Designing a minibinder against a Frankia molybdopterin oxidoreductase

This site asks a binder to cover hydrophobic side chains while also satisfying nearby arginines and exposed backbone groups. Burying nonpolar surface is generally favorable, but burying a polar group without a partner is costly. The target is a molybdopterin oxidoreductase from Frankia, possibly just one domain of it, and the binder is a helical protein of 84 residues.

Target sequence: MFTTARFLQGIVAFEGRGLATPFSLGPTFTYVVPDGTTAQPLYFRGGNSTDELICAILQRDSRPMRYFPIGARASVHIPLRVIEDLPPATRVDLYLAAPEGLTGTLVLDVGIVEL

Starting binder: QSASEALEKALNAAENIIDQLEKDDISEEQAKQLIEWFIKLLKELRAKGFINDEVYEELLNMLRQYLKENQPEFIELFEEFVEQ

Predicted complex (target, then binder):
């Protein structure tokens, strides 16, 4: 059986809308599991240019599945090996929650393997 | 955002954060950041009037009880964030 790597990657300038008002990071960070395929999230990596705590949110089918806070001026690497397999047609999205009015740069790299 | 939607989001956050603390391979620092973020979220919801004092305390107690039973080394930090 062959596996295929997928990556949700980018550098995003943002303006926060409040911790209670997360917003989509757009289509670069959207992924739909192909027919005939099971996907496994492998890792989350994130970097935060600001002096405030922000939180990336991984959503599965429009519901938050994992929260990744990233501290001030910090970067994180989180292995996701315990995450359930994602069946075909599952939609994955990344959202950001950040303090209202905060501007900065978010670096993201989310690895996924298709089986 | 309605108060009903805010409550639903806060409950979902609490459940997922507890699941992450229990199951994910995360560092002590990442665990502290999950706790801090959740408390900041609840404070913002309360300040905006989407949840009242009683709901705020109930949601805090969900995480507090998990930490007391499973990861008591974080209780002192948890209470520090609550008091900020």

All structures and outcomes here are predictions from a model, and none has been checked by experiment.

The binder's first helix lies against target strand residues P64, R66 and Y67. Its second helix crosses target L53, C55 and P69 and reaches the target loop G18 to A20. Each round applies swaps to the best design so far, and residues are the binder's unless assigned to the target.

Round 1. K9->T + D19->E + W37->F. In helix 1, K9 grazes target A20 and D19 forms a salt bridge with target R66. In helix 2, W37 rests on target C55, P69 and A97. Predicted affinity is essentially unchanged, so the starting design stays. F37 trades target P69 for L19, L53 and Y67, while T9 and E19 make no lasting contact. Better ring packing may offset the lost salt bridge.

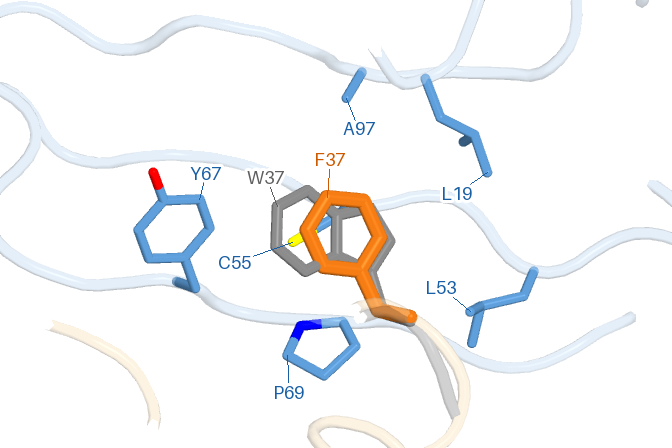
W37->F among target L19, L53, C55, Y67, P69 and A97, with the old side chain gray, the new one orange and target residues blue. In every panel, a dashed line is a polar contact in that particular model; some don't hold up in repeat predictions, and the text doesn't count them.

Round 2. N16->Q + Q20->I + E44->F. N16, Q20 and E44 hydrogen-bond to the target backbone, at P64, Y67 and L19/A20 respectively. The variant is predicted to bind far more weakly, and the model cannot place it reliably. Isoleucine and phenylalanine side chains cannot form those bonds, which plausibly removes anchors from both helices.

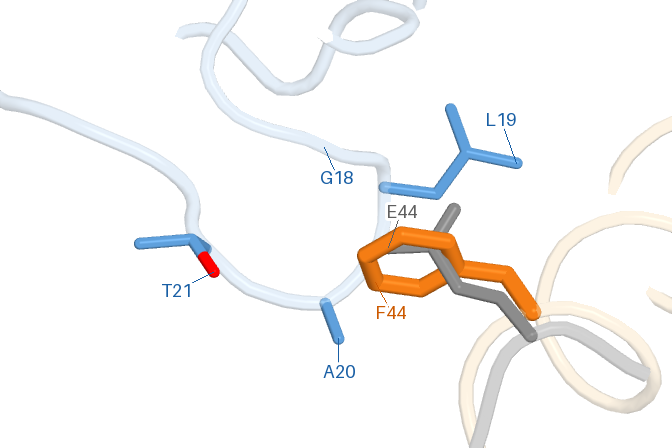
E44->F laid onto the earlier design's pose, beside target G18, L19, A20 and T21.

Round 3. N16->V + I26->V + K40->N. N16 bonds to the backbone of target P64, I26 brushes target I78, and K40 lies lightly against target L19 and L53. There is no appreciable predicted change, and the swaps are dropped. V16 still touches target Y67, V26 loses contact, and N40 remains peripheral. The hydrogen bond at 16 appears dispensable, as does the D19 salt bridge, which also disappears.

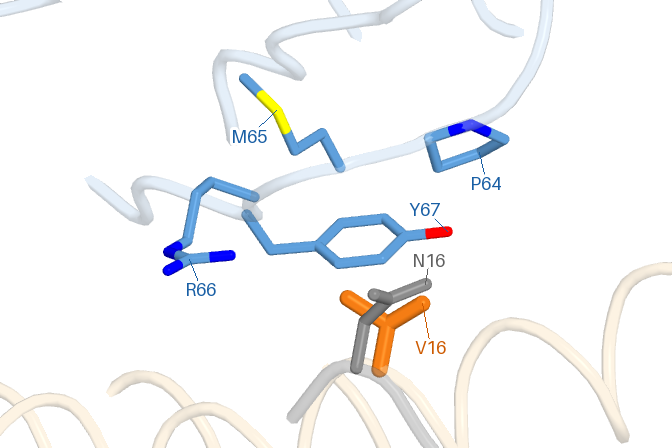
N16->V near target P64, M65, R66 and Y67.

Round 4. D24->P + W37->F + K40->Q. D24, in the loop after helix 1, pairs with target R66. W37 covers target C55, P69 and A97, and K40 skims target L19 and L53. Predicted affinity is lower. F37 reaches target L19 and Y67 and Q40 changes little, but P24 loses contact and A13 and D19 also disengage. Proline may reshape the loop and shift helix 1.

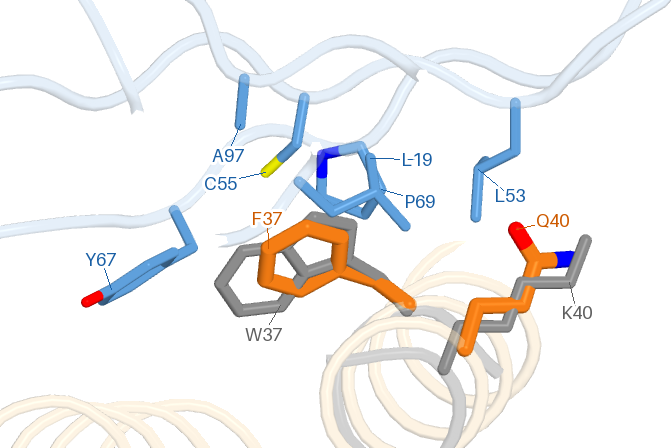
W37->F and K40->Q with target L19, L53, C55, Y67, P69 and A97.

Round 5. N12->V + Q20->L + W37->V. N12 lightly touches target P64 and Y67, Q20 bonds to the backbone of target Y67, and W37 sits over target C55, P69 and A97. A large predicted loss follows, with no dependable binding arrangement. Leucine cannot replace the glutamine's hydrogen bond, and valine probably leaves the ring's space underfilled. Either could be responsible.

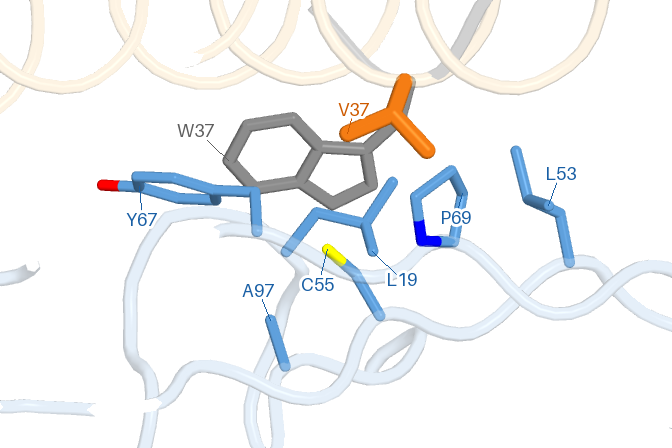
W37->V amid target L19, L53, C55, Y67, P69 and A97.

Round 6. A14->L + N16->F + D24->P. A14 has no regular target partner, N16 meets target P64 and Y67, and D24 pairs with target R66. This design is predicted to bind more weakly. F16 lies against target R66 and Y67, while L14 and P24 make no lasting contact. New hydrogen bonds appear elsewhere, but A13 and D19 disengage as in round 4, which casts suspicion on the shared proline.

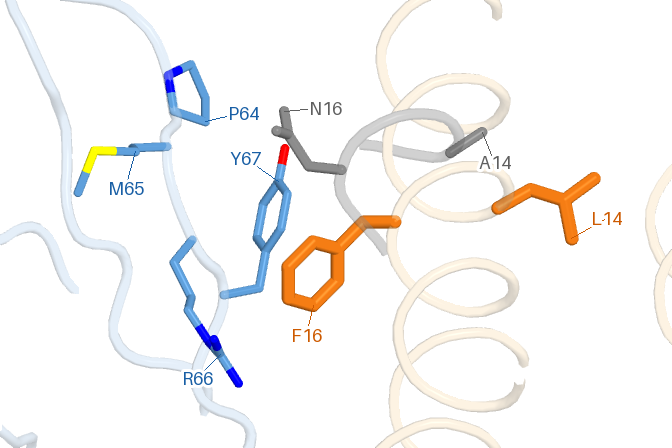
N16->F and A14->L with target P64, M65, R66 and Y67.

Round 7. D19->N + K23->R + D25->L. D19 and D25 form salt bridges with target R66 and R81, and K23 just reaches target V82. The result is a predicted loss. Both bridges vanish, and R23 puts positive charge near target R66. Removing acids while keeping a base beside these arginines probably worsens the charge match.

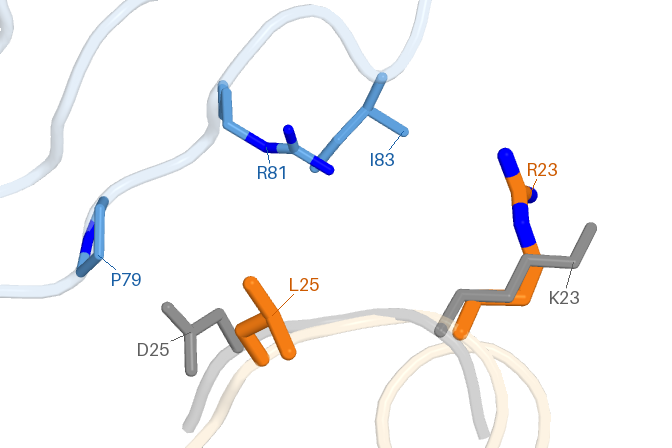
D25->L and K23->R near target P79, R81 and I83.

Round 8. D25->T + Q30->W + L45->V. D25 pairs with target R81, while Q30 and L45, toward opposite ends of helix 2, touch target I78 and A20. Predicted affinity is much lower. W30 spreads over target F68, P69 and I78, yet T25 loses the bridge, V45 hardly reaches its partner, and L34 leaves target Y67. The bulky ring may gain local contact by disturbing the helix's overall fit.

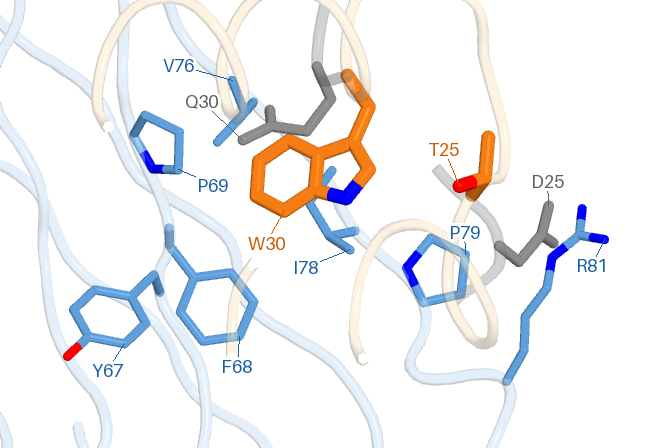
Q30->W and D25->T with target Y67, F68, P69, V76, I78, P79 and R81.

Round 9. N12->T + D24->N + E36->R. N12 grazes target P64 and Y67, D24 pairs with target R66, and E36 lies on target L53. The model predicts much weaker binding. T12 and R36 keep similar contacts, but the salt bridges from 19, 24 and 25 are all gone, and K23 approaches target R66. The shift toward positive charge likely suits this arginine-bearing surface poorly.

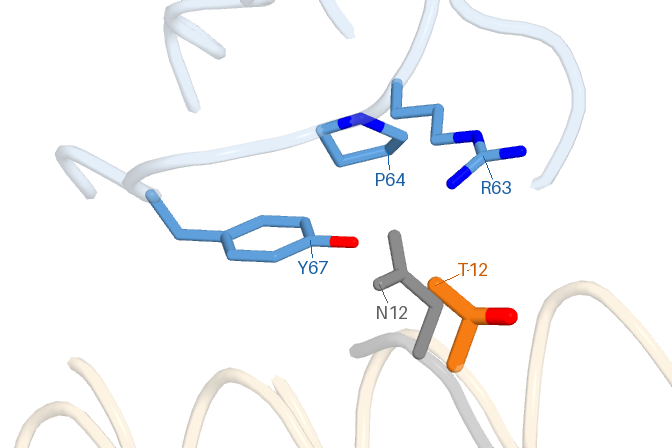
N12->T beside target R63, P64 and Y67.

Round 10. K9->T + Q33->A + W37->F. K9 brushes target A20, Q33 lies against target L53 and P69, and W37 covers target C55, P69 and A97. Predicted affinity is higher, and this becomes the best design so far. T9 makes no lasting contact, A33 retains target P69, and F37 meets target L19, L53, C55, Y67 and A97. The phenyl ring seems well matched to this hydrophobic patch. Since round 1 shares two of these swaps, the difference lies in adding A33, keeping D19, or both.

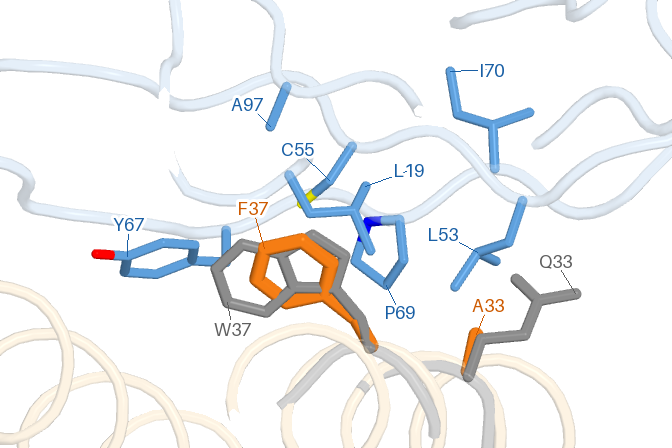
W37->F and Q33->A with target L19, L53, C55, Y67, P69, I70 and A97.

Round 11. N16->I + Q30->E + V55->Q. N16 bonds to the backbone of target P64. Q30 now bonds to the backbone of target P69 and touches target I78, while V55 in helix 3 has no target partner. The variant is predicted to bind more tightly and is carried forward. I16 packs against target P64 and Y67, E30 keeps target I78, and Q55 stays uninvolved. Hydrophobic packing and added negative charge may outweigh the lost hydrogen bonds and D24's lost salt bridge.

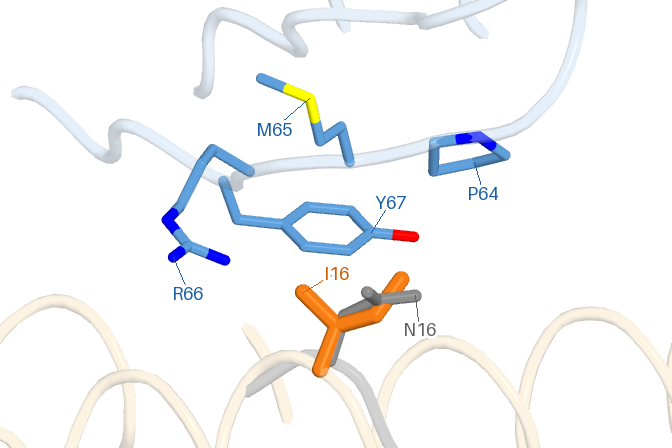
N16->I near target P64, M65, R66 and Y67.

Round 12. K23->D + I39->V + L77->D. K23 sits near the like charge of target R66, while I39 and L77 have no target partners. Predicted affinity holds level, and the round 11 design stays. None of the new residues makes lasting contact. Relieving the apparent repulsion brings no net benefit here, perhaps because a flexible lysine can avoid it.

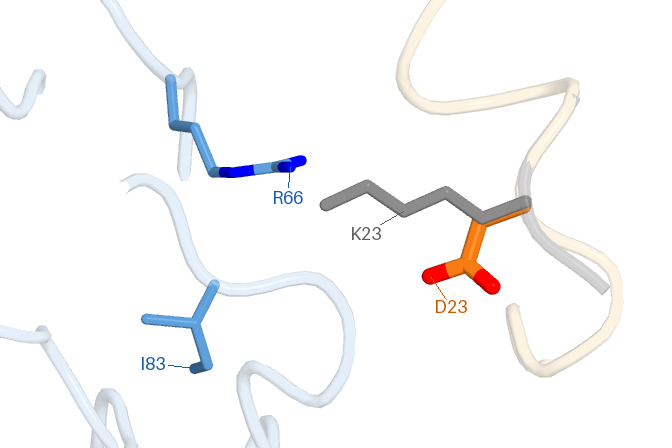
K23->D with target R66 and I83.

Round 13. I16->V + L34->W + E44->L. I16 touches target P64 and Y67, L34 touches target Y67 and P69, and E44 bonds to the backbone of target L19 and A20. The predicted loss is large, and no reliable complex emerges. Valine at 16 is tolerated in round 3, so crowding by W34 or the missing hydrogen bonds at 44 are likelier causes.

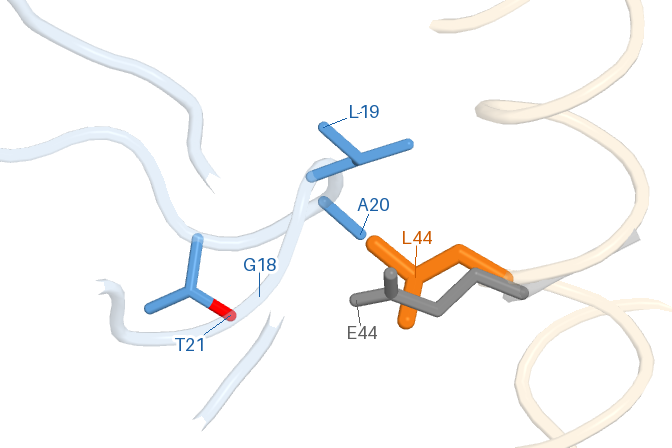
E44->L laid onto the earlier design's pose, beside target G18, L19, A20 and T21.

Round 14. A3->N + K23->D + M62->Q. Of the original residues, only K23 is at the interface, close to target R66. The variant is predicted to bind about as tightly and is not kept. This time D23 forms a salt bridge with target R81, while N3 and Q62 stay clear. An exposed ion pair may add little because water already stabilizes both charges.

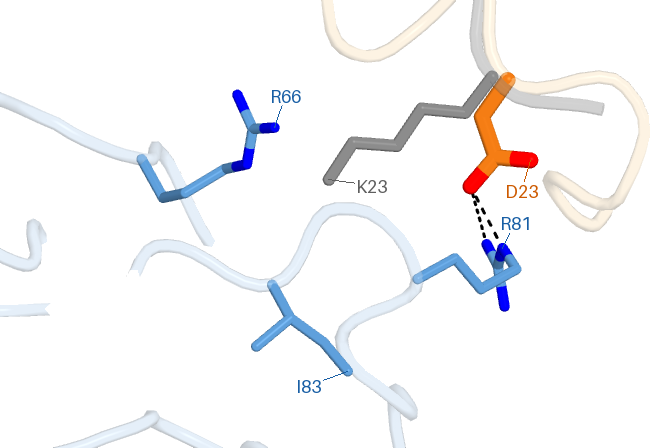
K23->D with target R66, R81 and I83.

Round 15. D19->E + K23->D + E30->R. D19 pairs with target R66, K23 lies near that arginine, and E30 touches target I78. The prediction hardly moves, so the best design so far stands. E19 loses the bridge and D23 only grazes target R81. R30 packs against target F68 and I78 and bonds to the backbone of target Y67, but approaches target R66. These effects may cancel.

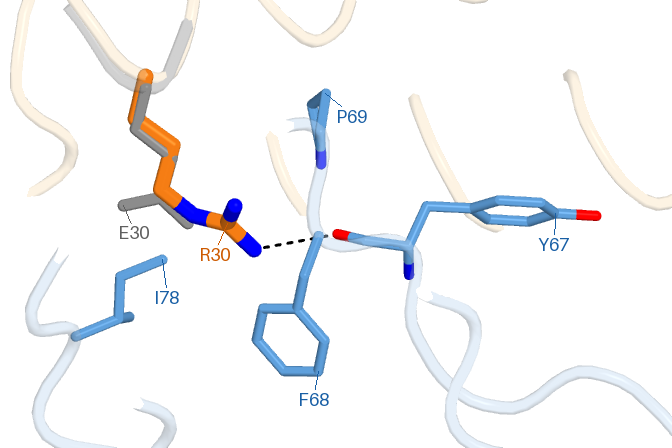
E30->R among target Y67, F68, P69 and I78.

Round 16. A13->V + D25->G + L41->M. A13 touches target Y67, D25 pairs with target R81, and L41 covers target L19 and A20. Neither a predicted gain nor a loss results, and nothing is kept. V13 and M41 preserve their hydrophobic contacts. G25 gives up its salt bridge, but E30 gains one with target R66, possibly compensating.

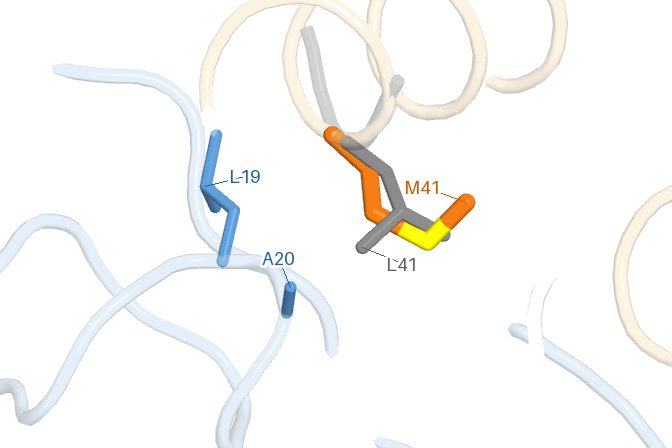
L41->M against target L19 and A20.

Round 17. D19->E + K40->N + N52->T. D19 pairs with target R66, K40 rests on target L19, and N52 has no target partner. Predicted affinity is about the same, so the swaps are left behind. N40 makes only light contact and T52 none. E19 again loses target R66 while E30 picks it up, suggesting that this arginine can use alternative acidic partners.

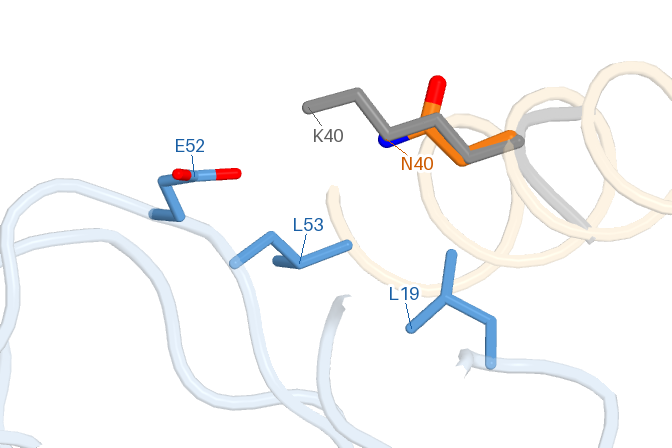
K40->N near target L19, E52 and L53.

Round 18. L41->M + E44->D + L45->V. All three face the target loop: L41 covers L19 and A20, E44 bonds to their backbone, and L45 touches A20. Binding is predicted to be comparable, and the best design so far remains. M41 and V45 keep their partners, and K48 gains hydrogen bonds to target R17 and T21. D44 preserves the backbone bonds, suggesting that the carboxylate matters more than its reach.

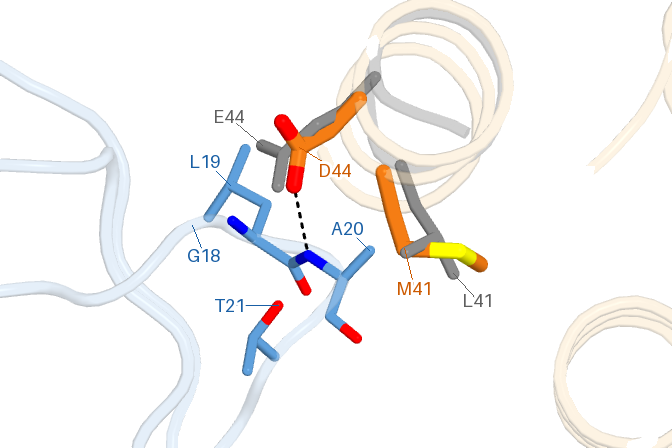
E44->D and L41->M beside target G18, L19, A20 and T21.

Round 19. I16->H + E36->Q + V82->I. I16 packs against target P64 and Y67, E36 lies on target L53, and V82 has no target partner. Predicted affinity is lower. H16 keeps those contacts and adds a bond to the backbone of target P64, but I17 leaves target Y67. Q36 and I82 show no contact changes. The polar ring may fit less well, or losing the charge at 36 may matter.

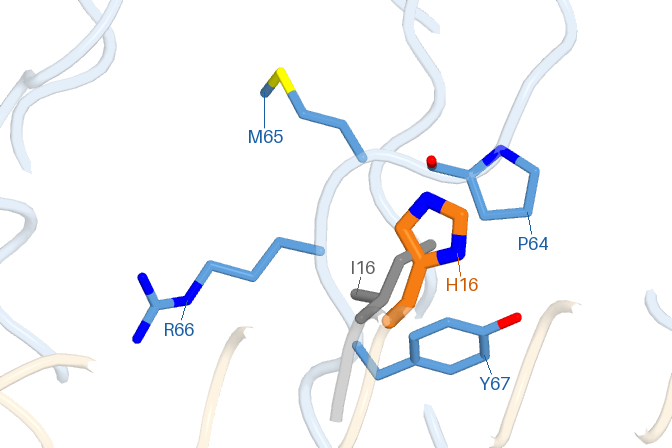
I16->H near target P64, M65, R66 and Y67.

The best design overall comes from round 11 and carries K9->T + N16->I + Q30->E + Q33->A + W37->F + V55->Q. It is predicted to bind more tightly than the starting design, with a confidently modelled interface.

Final binder: QSASEALETALNAAEIIIDQLEKDDISEEEAKALIEFFIKLLKELRAKGFINDEQYEELLNMLRQYLKENQPEFIELFEEFVEQ

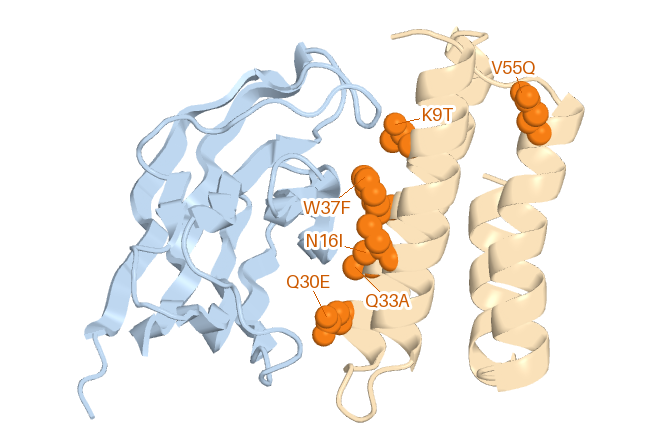
The final complex, with the target pale blue, the binder pale orange and side chains that differ from the start shown as orange spheres.

The predictions favor a hydrophobic center with polar anchors on either side, although grouped swaps leave individual contributions uncertain. F37 covers target L19, L53, C55 and Y67. A13, I16, I17 and L34 gather around target Y67, a small A33 meets target P69, and medium-sized nonpolar residues at 41 and 45 cover the target loop. The anchors are Q20, bonded to the backbone of target Y67, and glutamate or aspartate at 44, bonded to the backbone of target L19 and A20. Every variant with a hydrophobic residue at either anchor suffers a large predicted loss.

Near target R66 and R81, the predictions favor keeping acidic character across positions 19, 24, 25 and 30, though individual salt bridges appear expendable. They disfavor combinations containing proline at 24, tryptophan at 30 or 34, valine at 37, a ring at 16, or a marked shift toward positive charge.